Biochemist: The target is an archaeal ribonuclease P protein: MGKRGKRSRTPKAQRTANARQIQSSLIHLLEVTESKDSILAHSSAKQILSLSRKHRLSLPSKAKSLLCRKCEIPFVYGSNVRTRIKNGMKIVTCLSCQNIRRYVVK

The starting antibody Fv is: VH: QVQLVQSGAEVKKPGSSVKVSCKASGGFLFGPYTHWVRQAPGQGLEWMGIIAPLLRFEYYNQRFKGRVTITADESTSTAYMELSSLRSEDTAVYYCAREIYDGSKGYYYFVWGQGTLVTVSS VL: DIVMTQTPLSLSVTPGQPASISCRSSQSFLIDNGDTYFHWYLQKPGQSPQLLIYEVSNRFSGVPDRFSGSGSGTDFTLKISRVEAEDVGVYYCMQLRKSRLTFGQGTKLEIK

Predicted structure:
């Protein structure tokens, strides 16, 4: 009776590996897309974060430089994000939602 | 590992349409996006468009003036490119290409289909 | 649109001699994080393009070390230190930017 349902499930490890592959490709797509055409960039940013939440994937450093983790928008440098260096810390401020993240430099 | 297999060669009359398929097999059957590129005899590579099914996104080279439609069927891991209002200058080999990330080596590369020759002649 | 211009468009090389192919882009490929998604492909007769050099200077798996890539900004170069008969084909520079692939015109390499 219940045996048939178990055979259709994808193993968790494979689902996680697939999610990492998709997330990596979306990060690359976001990176190479000019964010002024923004529908694609916004969709990519949201899907990248959704994959991290759903599959418990840590967000890669490259993605952290490309999007706001709070409001889930893509960063456009010179427009909606500010970066400053102080005391060995990189301070990234999303100018849309005012979220601040601090990273150790080096 | 991932292979892209395209449909066979076609001979078409001017004014008709052609639909080329590109099926993924091996490793990941589902990719985040697929490009279509063509190559006329003795000529270089010309980008036609992209589809990203997960993002519900398609984008086409303006030079085709809306004659290109790219679709995907996720259940069969197949992408399609349809070119309408065919002209003799549309005679070319049509390629699909899909980006793969090699996580062990940390880089991206494109896997290409074998190509599909489309001949447009009266 | 980004235009990529290759020179020369044709090369005829004696086996064992070096070859050099240049690609110039109308816009810089450098993105904010310092990466450059500029690649070299080789298309052998009757085959689909195959990756040779990725991200300016990195040889793809199985590519002999006689192939090298260099460049920055808008100017990139592929070098073959000693041309062999199996190197015959058309070489393309390619970039991934603005959600599209842009190719140079190709450089046909033949053996004298």

Where do they meet?

Structural biologist: Mainly along the target helix carrying Ser24, Ser25, His28, Leu29 and Val32, with Leu40, Gln47 and Lys62 alongside. All structures and binding outcomes here are computed, with no experiment behind them. Numbering is sequential along each chain. I call antibody residues heavy or light; the rest are the target's.

Biochemist: Each round modifies the best design so far, the template. What does heavy Y108P with light I31R do?

Structural biologist: Computed binding goes down. Heavy Tyr108, in CDR-H3, lies against Ser24 and His28 and hydrogen-bonds to the Ser24 backbone, while light Ile31 touches Glu31. The variant cannot be placed reliably, so its contacts are unknown.

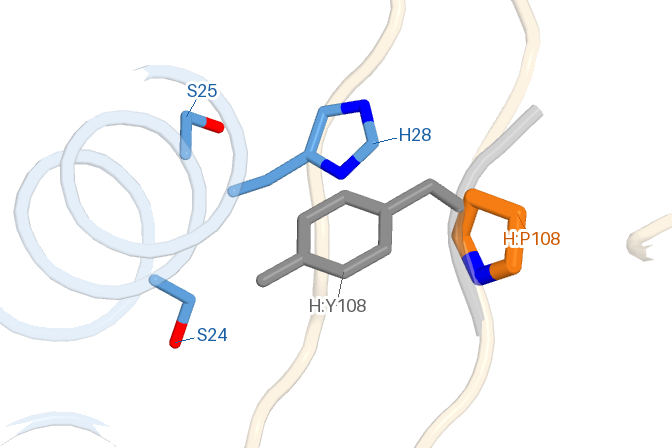
Heavy Y108P near Ser24, Ser25 and His28, with the old side chain gray, the new orange and target residues blue. Each close-up shows one of several predicted models, with close polar atoms joined by dashes; the text goes by what most predictions agree on, which may be fewer bonds.

Biochemist: And heavy Y108E alone?

Structural biologist: Predicted binding is reduced, again without a dependable bound structure. Glutamate probably cannot replace the broad ring that tyrosine lays against the helix.

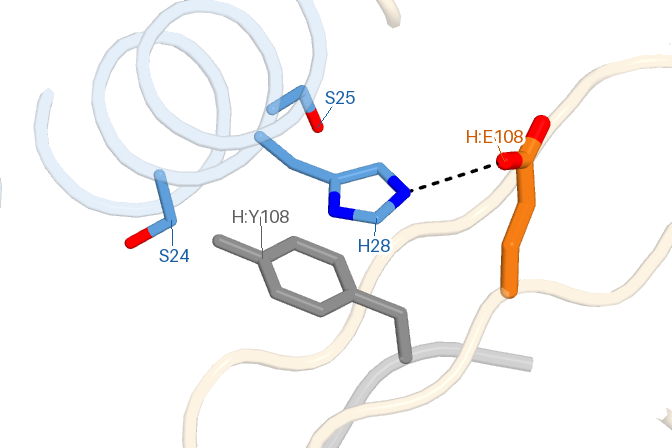
Heavy Y108E beside target Ser24, Ser25 and His28.

Biochemist: What about heavy A52L, in CDR-H2?

Structural biologist: Computed binding goes up, making this the template. Alanine has no consistent partner, whereas leucine reaches Leu29, plausibly covering more hydrophobic surface.

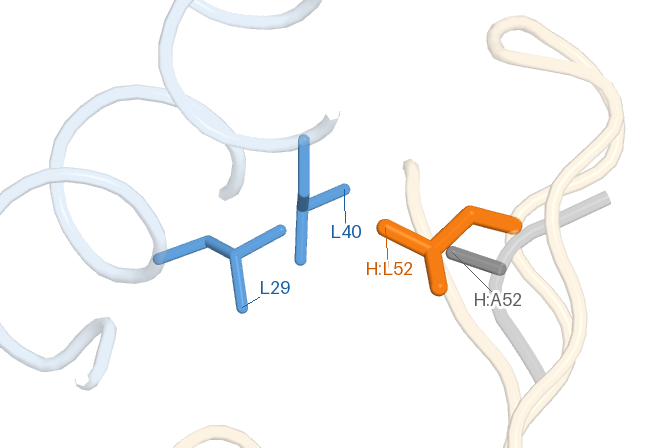
Heavy A52L with target Leu29 and Leu40.

Biochemist: Light S99N, in CDR-L3?

Structural biologist: Predicted binding is improved, and the swap stays. Serine only grazes Leu29, Val32, Thr33 and Leu40. Asparagine settles against Leu29, so its extra reach may be what helps.

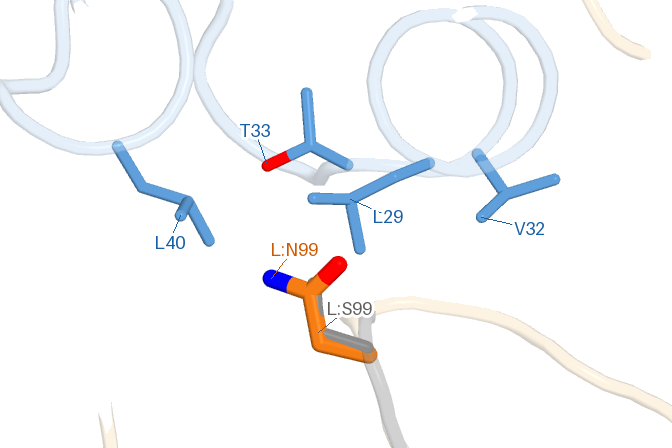
Light S99N among target Leu29, Val32, Thr33 and Leu40.

Biochemist: How does heavy P32V/R56D fare?

Structural biologist: Computed binding drops sharply. Heavy Pro32 only brushes Ile22, heavy Arg56 has no lasting contact, and the variant's placement is uncertain, so contacts don't explain it. Altered loop shape or charge might.

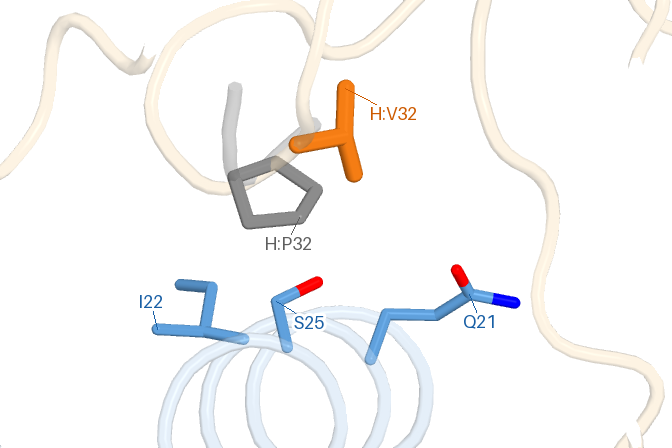
Heavy P32V near target Gln21, Ile22 and Ser25.

Biochemist: Heavy Y33L with light I31L?

Structural biologist: This pair improves predicted binding and joins the template. Heavy Leu33 keeps tyrosine's contact with Ser25 and adds Leu29, while heavy Leu52 gains Leu26. Light Leu31 meets Glu31 as isoleucine does. A closer hydrophobic fit is plausible, but neither swap can take sole credit.

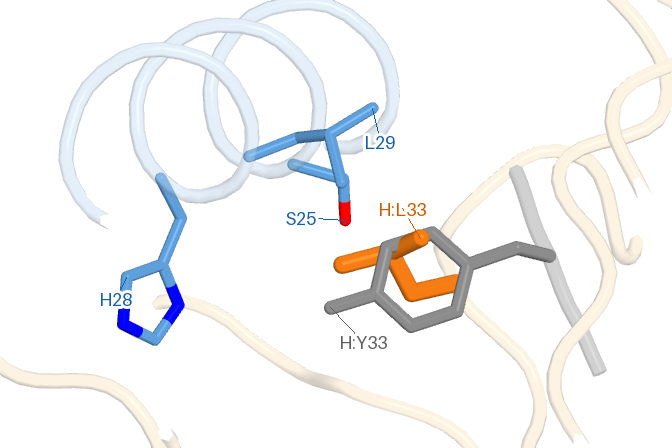
Heavy Y33L beside target Ser25, His28 and Leu29.

Biochemist: Heavy G27Y, in CDR-H1?

Structural biologist: Predicted binding is essentially unchanged, so the template keeps glycine. A backbone hydrogen bond to Gln14 gives way to tyrosine resting against that residue, and heavy Leu29 leaves Asn18. Gains and losses may cancel.

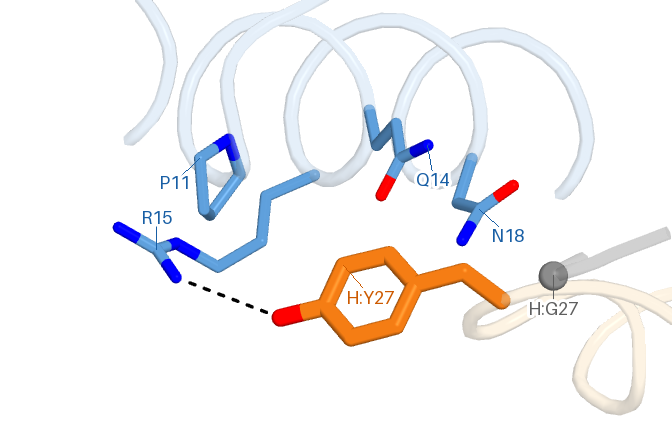
Heavy G27Y with target Pro11, Gln14, Arg15 and Asn18.

Biochemist: What happens with heavy L54T/L55H?

Structural biologist: Computed binding goes down. Heavy Thr54 retains Ile22 but loses Gln47. Heavy His55 keeps Leu26 and Gln47, trades Ser44 for Leu40, and hydrogen-bonds to Ser43. That bond apparently cannot compensate for replacing both leucines with more polar side chains.

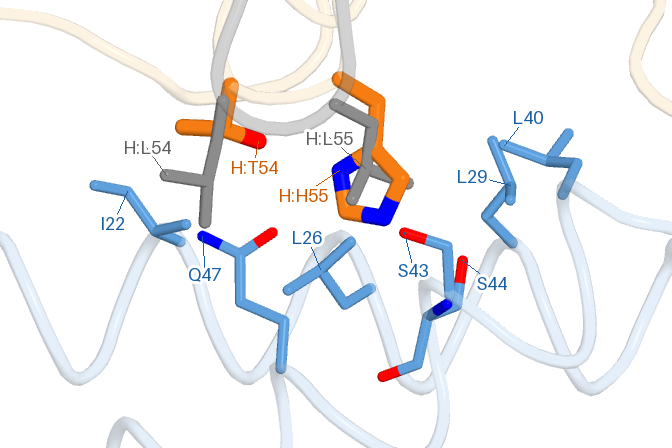
Heavy L54T/L55H near target Ile22, Leu26, Leu40, Ser43 and Gln47.

Biochemist: Heavy F28N with light N99L?

Structural biologist: Computed binding rises, and both carry forward. Heavy position 28 skims Gln14 and Asn18 either way. Light Leu99 gives up asparagine's hydrogen bond to Thr33 and nestles against Leu29 and Val32, a good chemical match. Heavy Tyr108 and light Leu96 also gain hydrogen bonds to His28, and heavy Tyr101 reaches Lys62, though light Asn33 loses its bond to Glu31. The swaps' contributions can't be separated.

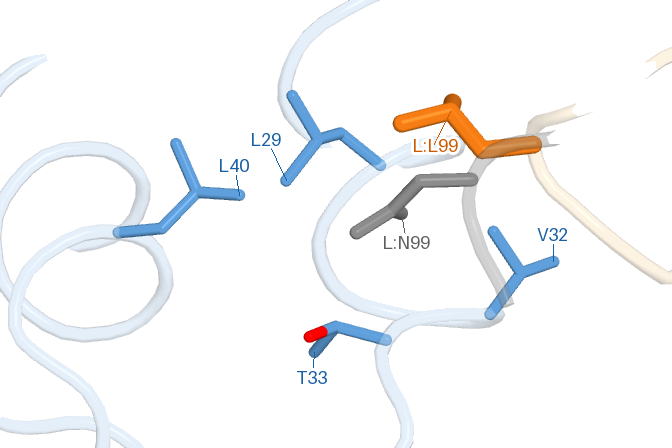
Light N99L among target Leu29, Val32, Thr33 and Leu40.

Biochemist: And heavy I100T?

Structural biologist: Predicted binding holds steady, and the template stays. Either side chain hardly reaches Gln21, so this CDR-H3 position seems to contribute little directly.

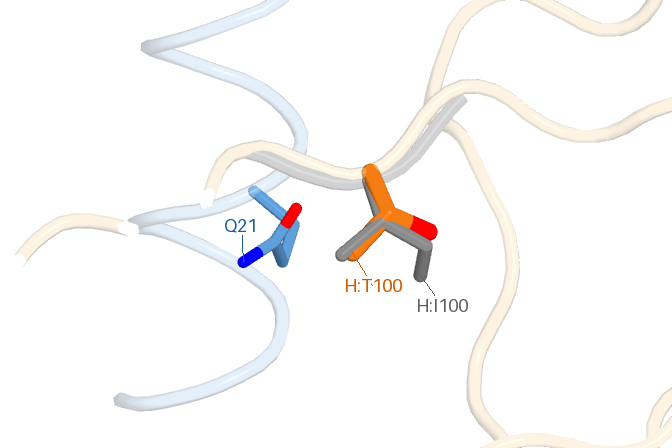
Heavy I100T beside target Gln21.

Biochemist: Heavy N28T/L54Y?

Structural biologist: There is no real change in computed binding, so neither is kept. Heavy Thr28 remains marginal. Where heavy Leu54 touches just Gln47 in this template, tyrosine hydrogen-bonds to it and also reaches Ile22, Leu26 and Leu51. Light Leu99 loses Val32, however. A richer local set of contacts need not improve the whole.

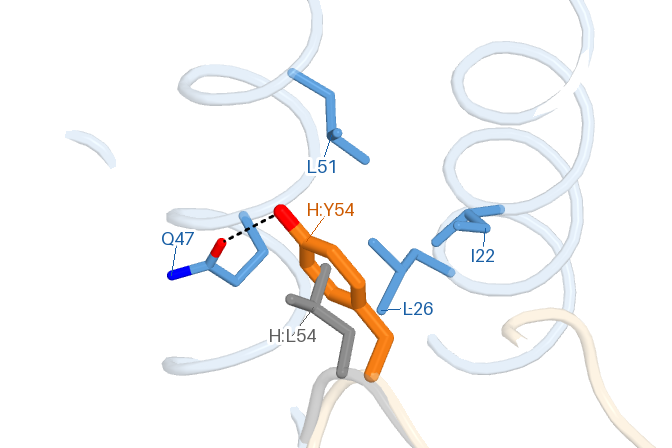
Heavy L54Y with target Ile22, Leu26, Gln47 and Leu51.

Biochemist: What about light L31K/L99M?

Structural biologist: Predicted binding is greatly reduced. Light Lys31 still touches Glu31 but brings positive charge near Lys62. Light Met99 keeps Leu29 and exchanges Val32 for Leu40, while the recently gained hydrogen bonds to His28 disappear. Repulsion and a shifted fit could both contribute.

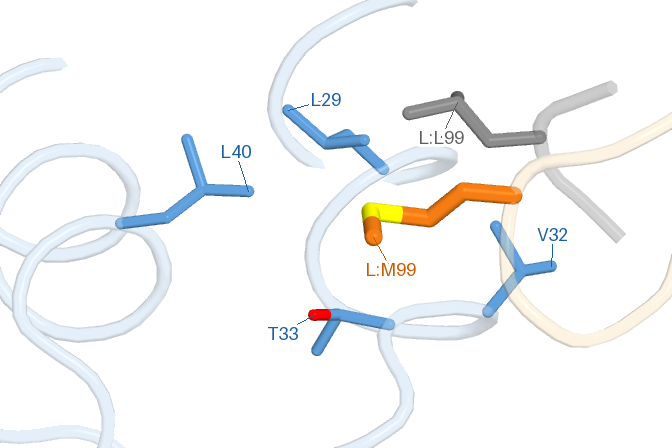
Light L99M near target Leu29, Val32, Thr33 and Leu40.

Biochemist: Heavy L33I with light L31V?

Structural biologist: Computed binding stays about level, and the template keeps its leucines. Heavy Ile33 preserves the backbone hydrogen bond to Ser25 and adds Leu29, light Val31 still meets Glu31, and heavy Tyr101 loses Lys62. Both positions seem to tolerate similar aliphatic shapes.

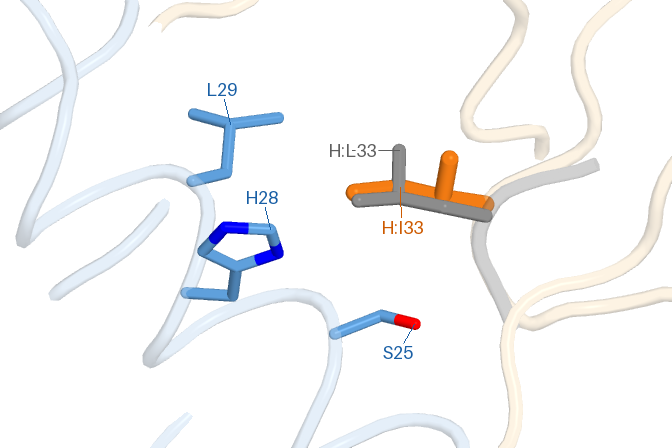
Heavy L33I beside target Ser25, His28 and Leu29.

Biochemist: Heavy N28F/Y108E?

Structural biologist: Computed binding falls steeply. Heavy Phe28, like asparagine, only skims Gln14 and Asn18. Heavy Glu108 loses tyrosine's close fit and its hydrogen bonds to the Ser24 and His28 backbones. Since heavy Y108E hurts on its own in an earlier round, it is the likelier cause.

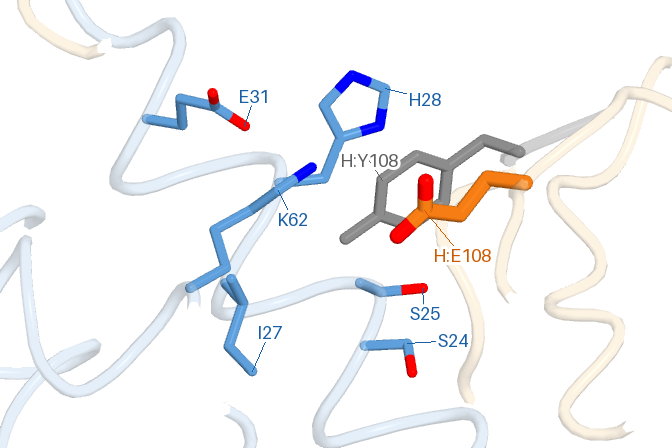
Heavy Y108E with target Ser24, His28, Glu31 and Lys62.

Biochemist: Heavy L33R with light N33E?

Structural biologist: Predicted binding is much reduced. Heavy Arg33 hydrogen-bonds to His28 as well as Ser25, but heavy Pro32, heavy Leu52 and heavy Phe57 lose Gln21, Leu26 and Leu29, respectively. The long, charged side chain may displace its neighbours. Light Glu33, like asparagine, scarcely contacts Glu31, though its negative charge could be unwelcome there.

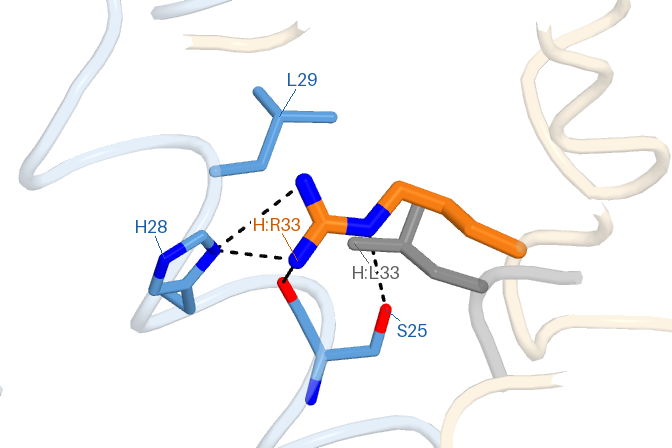
Heavy L33R near target Ser25, His28 and Leu29.

Biochemist: Which design ranks highest overall?

Structural biologist: The one carrying heavy F28N/Y33L/A52L and light I31L/S99L, with predicted binding far above the start: VH: QVQLVQSGAEVKKPGSSVKVSCKASGGNLFGPLTHWVRQAPGQGLEWMGIILPLLRFEYYNQRFKGRVTITADESTSTAYMELSSLRSEDTAVYYCAREIYDGSKGYYYFVWGQGTLVTVSS VL: DIVMTQTPLSLSVTPGQPASISCRSSQSFLLDNGDTYFHWYLQKPGQSPQLLIYEVSNRFSGVPDRFSGSGSGTDFTLKISRVEAEDVGVYYCMQLRKLRLTFGQGTKLEIK

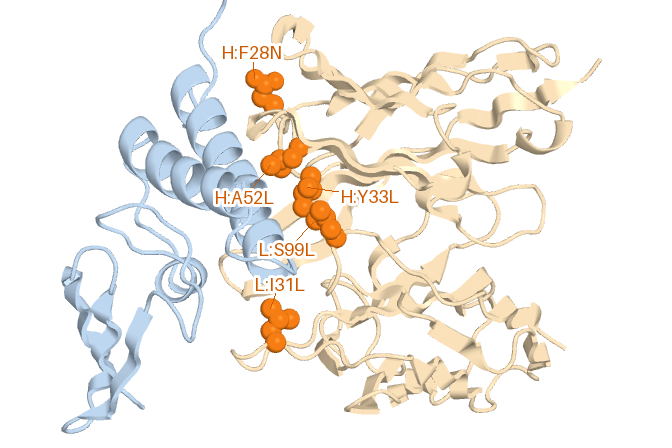
The whole final complex, with the target pale blue, the binder pale orange and side chains differing from the start as orange spheres.

Biochemist: So what does this target want from a binder?

Structural biologist: The predictions favor aliphatic side chains around Ser25, Leu26, Leu29 and Val32: leucine at heavy 52 and light 99, and leucine or isoleucine at heavy 33. Of these choices, only heavy Leu52 is supported by a lone swap. They also favor heavy Tyr108 against Ser24 and His28, sizeable hydrophobic residues at heavy 54 and 55 near Gln47, and an aliphatic residue at light 31.

Polar contacts, untested by swaps, complete the modelled interface: heavy Glu99 bonds to Ser25 and His28, light Tyr37 bonds to Glu31 and Lys62, and salt bridges join light Asp35 to Lys62 and light Lys98 to Glu34.

The clearest thing to avoid is glutamate at heavy 108. With evidence only from paired swaps, the predictions also disfavor proline there, positive charge at light 31, heavy Arg33 with light Glu33, heavy P32V/R56D and heavy L54T/L55H. An added hydrogen bond seems worth little when it costs the surrounding hydrophobic fit.